Engineer: The target is a type II toxin-antitoxin system PemK/MazF family toxin from Saprospira grandis, and the binder is a minibinder.
Target sequence: MSSSFEVGDVVICAVFYEERLETKRRPVVIVEKYNDSSYAVKVTSTNIPRKFPGKYKGRWIEEGSEAYKMMGLRKASFVYHQNSGATTISNVMFTHVIGRYPYIEELLQDLIEENV
Starting binder sequence: NNNLSDKEKKELEEILKYIIELLQGLLKVIQKLAKSKDKKGAYEVNDEFYDVYDFFEDVKEEGKNDKKLQKLVQEILKLIAQFMESYAKVFSQ

Backbone model:
Amino acid sequence: MSSSFEVGDVVICAVFYEERLETKRRPVVIVEKYNDSSYAVKVTSTNIPRKFPGKYKGRWIEEGSEAYKMMGLRKASFVYHQNSGATTISNVMFTHVIGRYPYIEELLQDLIEENV
Amino acid sequence: NNNLSDKEKKELEEILKYIIELLQGLLKVIQKLAKSKDKKGAYEVNDEFYDVYDFFEDVKEEGKNDKKLQKLVQEILKLIAQFMESYAKVFSQ
């Protein structure tokens, strides 16, 4: 089991839904580390962001692609490349690493360019 | 941060209408699974439901100041509640 997480790791995060009292597991990609938390972009298996490319910037990861395998995904997914698709998550909410994001440099560049 | 432009309002309207269509489809499926008590199918549909729900949560505040967009948000909330009710019926007696 990993005691630390690195930039570019694809990590499963426990998400608690208060209105349903349920916990779901969601993949994220770590983009920046802090002391007890990390900044991460969301990974979603819904195709909604793909349908609105003027609003959502990111990469669609096809099932069975090299990236899909490297990331450890179980479904084709959209990886957000924008700050509106990111959040800061306490490290205790991370359960484990499932892979590496091969486009981490592109992601980091896209986040920087958004801020400039 | 600022009020949405007309273009942004139109785009958000289209997004919310698409979410409504997805939720309507998911609701029909879960209602059928609730009748048959199909727990495995319900878990799969619930997983897809949460992907849509999470996305809605990200966008619902963007249209908070627009009455037309808020009508669509209220319809989505109704569909979410209906889905959750039907989902619970799969596991009840």
């Amino acid at each position: 089991m990993s005691s630390s997480f690195e930039v570019g790791d694809v990590v499963i995060c426990a998400v608690f839904y208060e209105e349903r009292l349920e916990t779901k597991r969601r993949p994220v990609v770590i983009v920046e580390k802090y002391n007890d938390s990390s900044y991460a972009v969301k990974v979603t298996s819904t195709n909604i962001p793909r349908k609105f490319p003027g609003k959502y910037k990111g990469r669609w990861i096809e099932e069975g692609s090299e990236a899909y395998k490297m990331m450890g995904l179980r479904k084709a997914s959209f990886v957000y490349h924008q700050n509106s698709g990111a959040t800061t998550i306490s490290n205790v909410m991370f359960t484990h690493v499932i892979g590496r994001y091969p486009y981490i440099e592109e992601l980091l560049q896209d986040l920087i360019e958004e801020n400039v | 941060n600022n009020n949405l432009s007309d273009k942004e309002k139109k785009e958000l309207e289209e997004i919310l209408k698409y979410i409504i269509e997805l939720l309507q489809g998911l609701l029909k499926v879960i209602q059928k699974l609730a009748k048959s008590k199909d727990k495995k199918g319900a878990y799969e549909v619930n997983d897809e439901f949460y992907d849509v729900y999470d996305f809605f949560e990200d966008v619902k505040e963007e249209g908070k100041n627009d009455k037309k967009l808020q009508k669509l948000v209220q319809e989505i909330l109704k569909l979410i509640a209906q889905f959750m009710e039907s989902y619970a019926k799969v596991f009840s007696q």
Everything said here about structure and binding is computed by a structure prediction model, not measured, and real binding may differ.

True or false: with I to F at position 15 and D to L at position 54, the binder no longer binds the target as well as the starting design.

Analyst: In the starting design, binder I15 sits on helix 1 against target F52, K55 and Y56, while binder D54, on helix 2, hydrogen-bonds to target Y17 and rests against it. True, the predicted binding is far weaker. The model can't place this variant reliably on the target, so there are no new contacts to read. L54 can't hydrogen-bond through its side chain as D54 does, which may contribute, but the two mutations aren't separated. The starting design stays the running best.

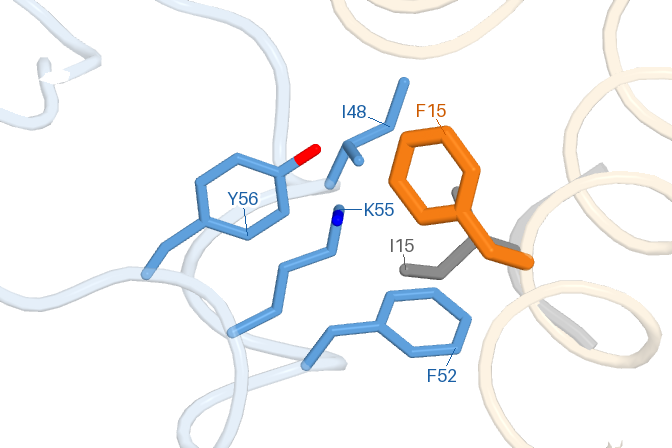
Close-up of I15F, with the old side chain in gray, the new one in orange and target residues I48, F52, K55 and Y56 in blue. These views use one predicted model apiece and draw its polar contacts as dashes; the text goes by what most predictions agree on, which may be fewer bonds.

Engineer: What would you expect if Y to E at position 50 and D to Y at position 58 were applied to the binder and then tested against the target?

Analyst: Both residues are on helix 2. Y50 lies over target Y17, R20 and K24 and hydrogen-bonds to R20 and E22; D58 forms a salt bridge with target K42. Expect weaker binding, according to the model. E50 gains salt bridges with R20 and K24, but it also sits near E22, another acid. Y58 swaps its salt bridge for contacts with K42, Y80 and G85. A likely reason is that E50 gives up the broad aromatic surface of Y50 and adds repulsion with E22. The running best is unchanged.

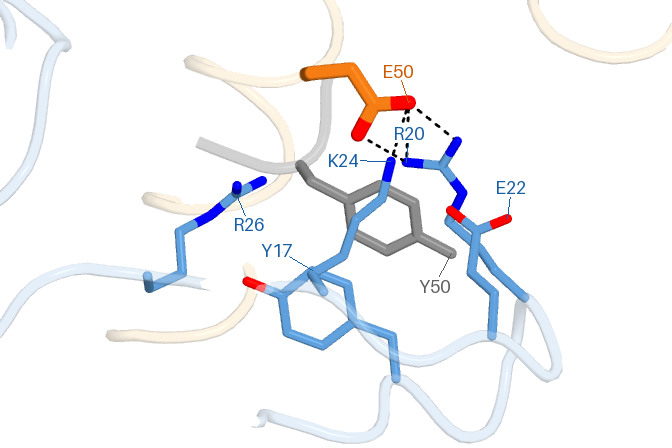
Close-up of Y50E, with target residues Y17, R20, E22, K24 and R26.

Engineer: Is the variant with N to D at position 46 and Y to K at position 53 worth synthesizing if my goal is tighter predicted binding?

Analyst: On helix 2, N46 hydrogen-bonds to target R20, and Y53 touches target Y17 and hydrogen-bonds to E19. Yes, likely worth it: the predicted binding is better, and this design becomes the running best. D46 now forms salt bridges with R20 and K24, despite sitting near E22. K53 makes only slight contact with E19 in this model. Negative charge at 46 probably suits the two basic target residues, though the pair was tried together, so neither mutation can take the credit alone.

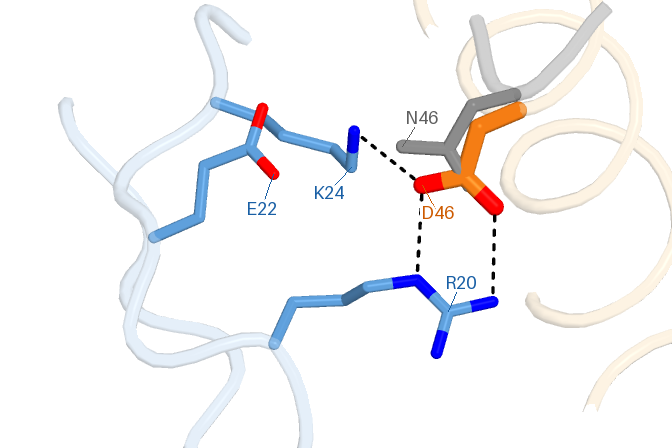
Close-up of N46D, with target residues R20, E22 and K24.

Engineer: Sorry for my English, but I want to ask: after F to I at position 55 and M to N at position 84, is the binding to the target going down?

Analyst: F55, on helix 2, covers target I48, P49 and Y56. M84, on helix 3, has only marginal contact with E19 and R20. No, it goes up instead, by prediction, and this design is the new running best. I55 keeps I48 and P49 but leaves Y56, while N84 gains a hydrogen bond to R20. That polar contact may help where M84 did little, but the model doesn't separate the two changes.

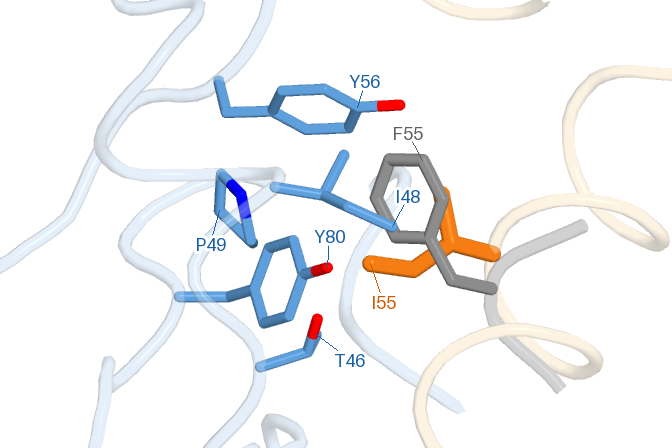
Close-up of F55I, with target residues T46, I48, P49, Y56 and Y80.

Engineer: True or false: with I to K at position 19 and D back to N at position 46, the binder no longer binds the target as well as the running best.

Analyst: I19, on helix 1, lies against target I48, and D46 holds its salt bridges with R20 and K24. True, it is predicted to bind far less well. K19 still reaches I48, and N46 hydrogen-bonds to R20 and E22 but has no charge to offer R20 and K24. Losing that charge, and placing a charged K19 against a greasy I48, are both plausible causes. The running best stays.

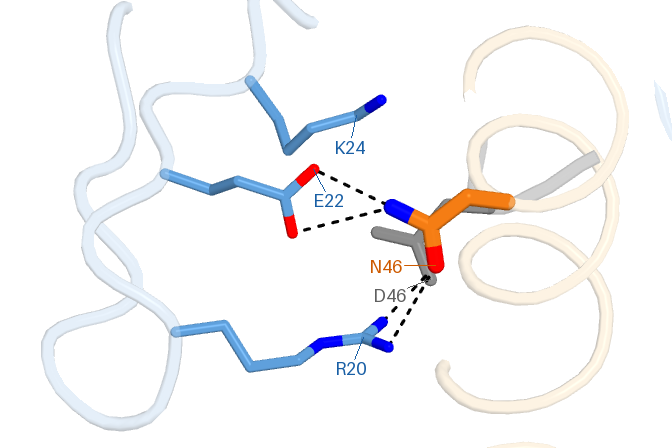
Close-up of D46N, with target residues R20, E22 and K24.

Engineer: What would you expect if E to V at position 11 and I to V at position 15 were applied to the binder and then tested against the target?

Analyst: Both positions are on helix 1. E11 lies against target G54 and K55 and hydrogen-bonds to the backbone of K55; I15 covers F52 and K55. Expect roughly unchanged binding in the model. V11 still touches K55, and V15 still touches F52. The smaller side chains keep part of the nonpolar contact, which may be enough. The running best is kept.

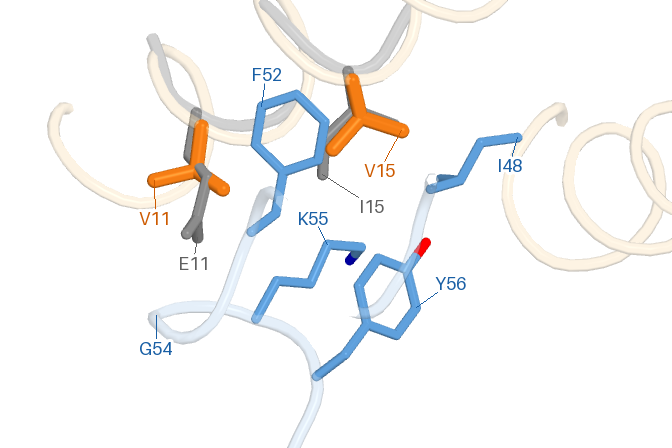
Close-up of I15V and E11V, with target residues I48, F52, G54, K55 and Y56.

Engineer: Is the variant with D to S at position 58 and N to S at position 84 worth synthesizing if my goal is tighter predicted binding?

Analyst: D58 has its salt bridge with target K42, and N84 its hydrogen bond to R20. Probably not; predicted binding looks unchanged. S58 loses hold of the target, while S84 still hydrogen-bonds to R20. The K42 salt bridge therefore seems to add little here, and a small polar residue appears adequate at 84. The running best doesn't change.

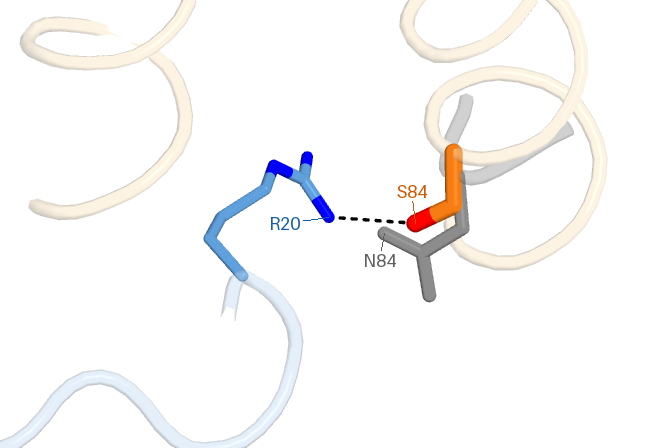
Close-up of N84S, with target residue R20.

Engineer: Sorry for my English, but I want to ask: after D to E at position 47 and F to Y at position 83, is the binding to the target going down?

Analyst: D47, on helix 2, forms a salt bridge with target K24, and F83, on helix 3, only grazes R20. No, the prediction stays level. E47 keeps the negative charge but has just slight contact with R26 and K75, and Y83 still only grazes R20. Position 83 is probably too peripheral for the added hydroxyl to matter. The running best remains.

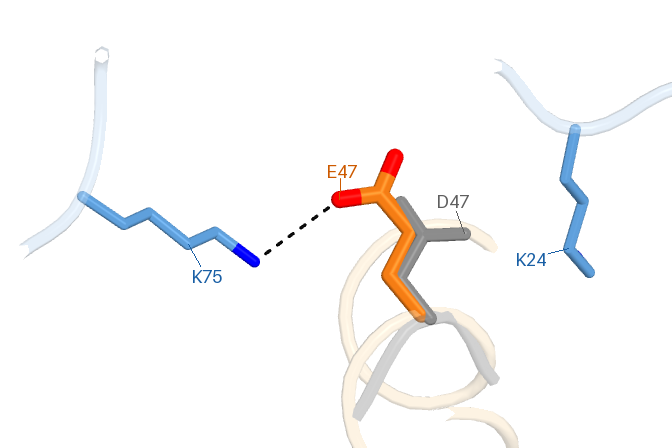
Close-up of D47E, with target residues K24 and K75.

Engineer: True or false: with Y to L at position 50 and I to H at position 55, the binder no longer binds the target as well as the running best.

Analyst: Y50 covers target Y17, E19, R20 and K24 and hydrogen-bonds to E19; I55 sits on I48 and P49. True, it is predicted to bind less well. L50 keeps only Y17 and K24, and H55 trades P49 for Y56, including a hydrogen bond. L50 lacks both the ring and the hydroxyl of Y50, a likely part of the loss, though H55 may share the blame. The running best stands.

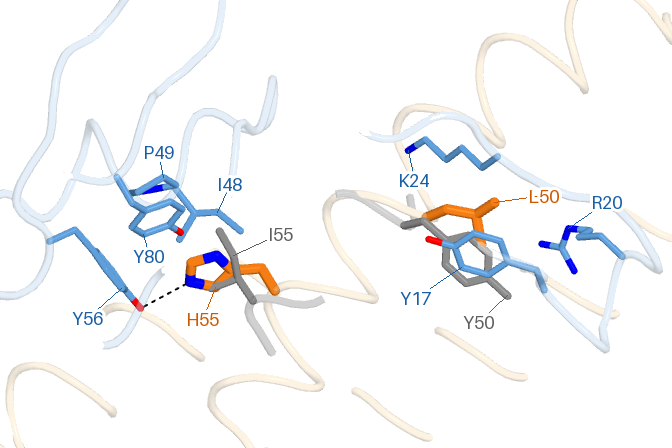
Close-up of Y50L and I55H, with target residues Y17, R20, K24, I48, P49, Y56 and Y80.

Engineer: What would you expect if D to M at position 46 and D to I at position 51 were applied to the binder and then tested against the target?

Analyst: D46 has its salt bridges with target R20 and K24. D51, also on helix 2, has one with R26, plus a hydrogen bond to S45 and contact with T46. Expect weaker binding, by the model's estimate. M46 still lies against R20 and I51 against T46, but both salt-bridging acids are gone. Losing the negative charge that faces R20 and K24 is a plausible reason, though the two mutations aren't separated. The running best is retained.

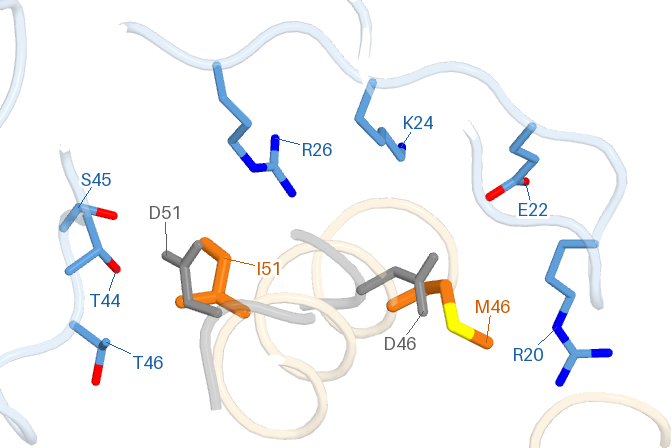
Close-up of D51I and D46M, with target residues R20, E22, K24, R26, T44, S45 and T46.

Engineer: Is the variant with D to K at position 46 and V to T at position 59 worth synthesizing if my goal is tighter predicted binding?

Analyst: D46 is the same salt-bridging acid, and V59, further along helix 2, only brushes target K55 and Y56. No, the model expects weaker binding. K46 now puts a positive charge close to R20, and T59 has slight contact with Y56 alone. Repulsion between K46 and R20 is the likelier cause, since position 59 touches so little either way. The running best is still the same design.

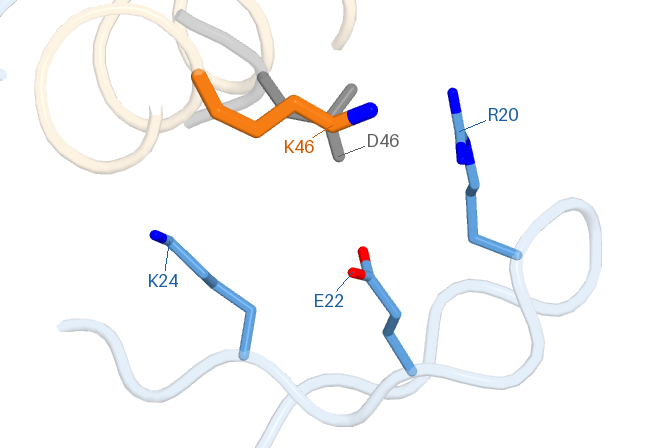
Close-up of D46K, with target residues R20, E22 and K24.

Engineer: Sorry for my English, but I want to ask: after E to D at position 11 and I to F at position 15, is the binding to the target going down?

Analyst: E11 touches target G54 and K55, with a hydrogen bond to the K55 backbone, and I15 covers F52 and K55. Yes, it goes down a great deal in the prediction. D11 loses its steady contacts, yet F15 touches more than I15 did: I48, F52, K55 and Y56. The contacts don't explain so large a drop. The running best holds.

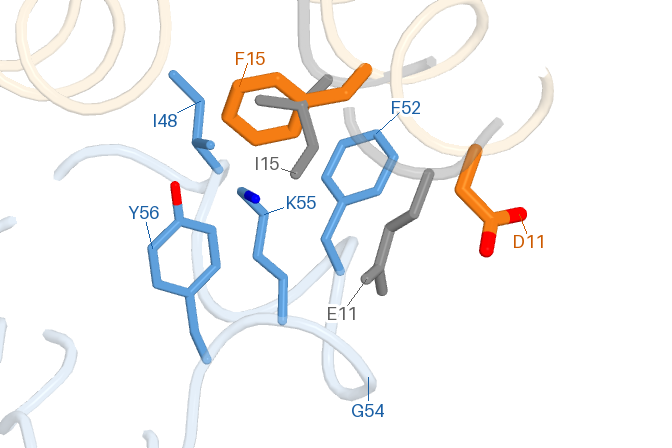
Close-up of I15F and E11D, with target residues I48, F52, G54, K55 and Y56.

Engineer: True or false: with D to Y at position 51 and V to I at position 52, the binder no longer binds the target as well as the running best.

Analyst: D51 has its salt bridge with target R26, its hydrogen bond to S45 and its contact with T46; V52, next to it, touches I48. False; it is predicted to bind just as well. Y51 spreads over R26, T44, S45 and T46, and I52 stays on I48. The broad contact of Y51 may make up for the lost charge. With no gain, the running best is kept.

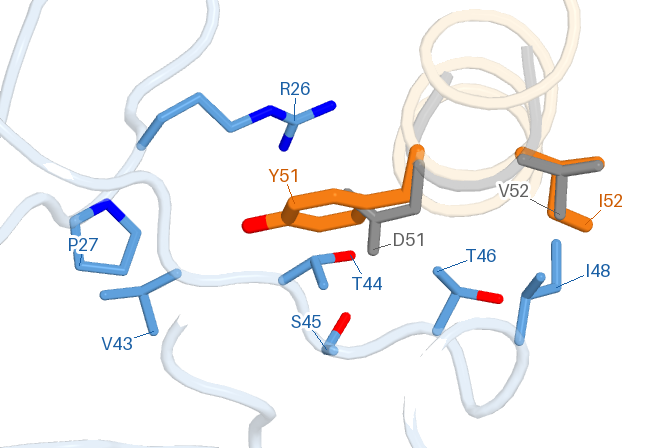
Close-up of D51Y and V52I, with target residues R26, P27, V43, T44, S45, T46 and I48.

Engineer: What would you expect if D to T at position 51 and Y to M at position 87 were applied to the binder and then tested against the target?

Analyst: D51 makes the same R26, S45 and T46 contacts, and Y87, on helix 3, lies against target R20. Expect roughly unchanged binding, as modelled. T51 keeps only T46, and M87 has just a slight touch on R20. Neither lost contact seems critical, at least in this pairing. The running best doesn't move.

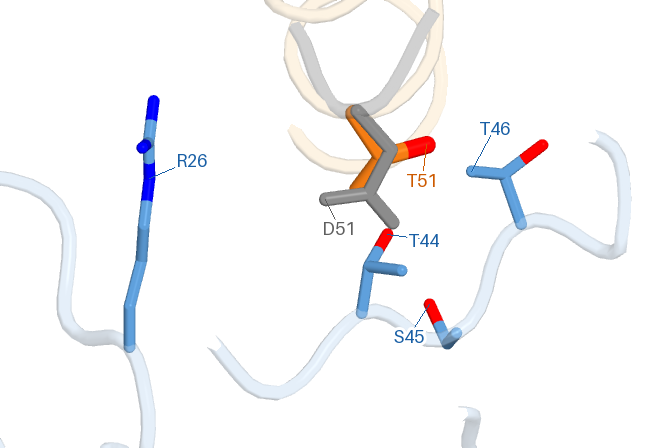
Close-up of D51T, with target residues R26, T44, S45 and T46.

Engineer: Is the variant with E to S at position 11 and I to E at position 15 worth synthesizing if my goal is tighter predicted binding?

Analyst: E11 holds target G54 and K55, and I15 covers F52 and K55. Probably not; predicted binding looks unchanged. S11 makes only slight contact with F52, while E15 touches I48, F52 and Y56, hydrogen-bonds to Y56 and forms a salt bridge with K55. That new charge pairing may offset what S11 gives up. The running best stays put.

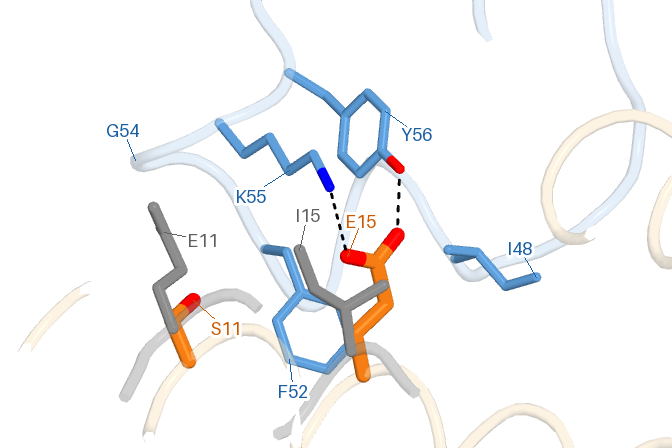
Close-up of I15E and E11S, with target residues I48, F52, G54, K55 and Y56.

Engineer: Sorry for my English, but I want to ask: after E to I at position 11 and V to M at position 52, is the binding to the target going down?

Analyst: E11 has its G54 and K55 contacts and its hydrogen bond to the K55 backbone, and V52 touches target I48. No, it stays level in the prediction. I11 still lies against K55, and M52 still meets I48. Nonpolar contact at both places is probably enough. The running best is not replaced.

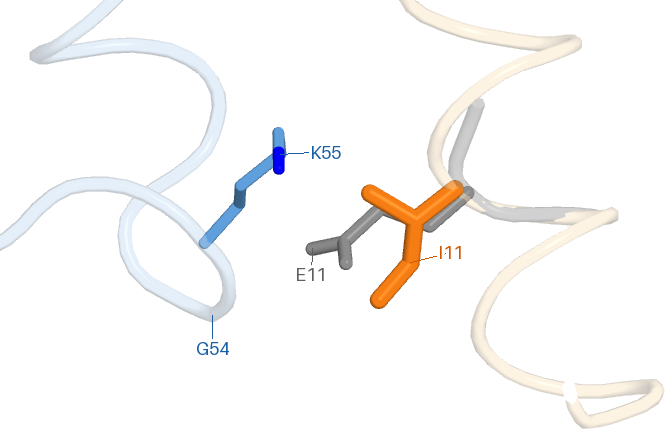
Close-up of E11I, with target residues G54 and K55.

Engineer: Which design is the overall best, then?

Analyst: The one carrying N46D, Y53K, F55I and M84N, predicted to bind far better than the starting design. In its final model, K53 forms a salt bridge with target E19.
Final binder sequence: NNNLSDKEKKELEEILKYIIELLQGLLKVIQKLAKSKDKKGAYEVDDEFYDVKDIFEDVKEEGKNDKKLQKLVQEILKLIAQFNESYAKVFSQ

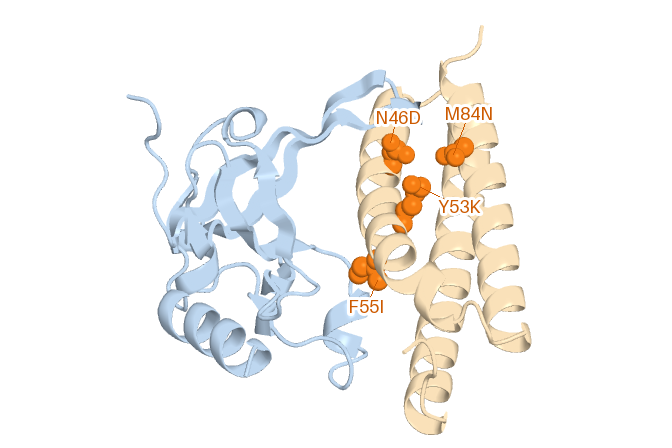
The whole final complex, with the target in pale blue, the binder in pale orange and the side chains that differ from the start as orange spheres.

Engineer: So what does this target want from a binder?

Analyst: The predictions favor an acid at binder position 46, facing target R20 and K24; N, M and K there all come with weaker predicted binding, though each arrived with a partner mutation. They favor keeping Y50, whose ring and hydroxyl serve Y17, E19, R20 and K24, since E and L both accompany predicted losses. At 55, facing I48 and P49, I looks preferable to F or H, again with partners involved.

Helix 1 should keep its contact with I48 and F52, which is mostly nonpolar. Position 15 tolerates I, V or E, but avoid F, which appears in two designs with far weaker predictions. K at 19 and L at 54 are also risky, though neither was tested alone. Position 84 suits a small polar residue, N or S, near R20.

Positions 11, 51, 52 and 58 look more forgiving. V, S or I at 11, Y or T at 51, I or M at 52 and S at 58 leave the prediction about level, so they are reasonable places to vary a sequence, but the model gives no sign that they improve predicted binding.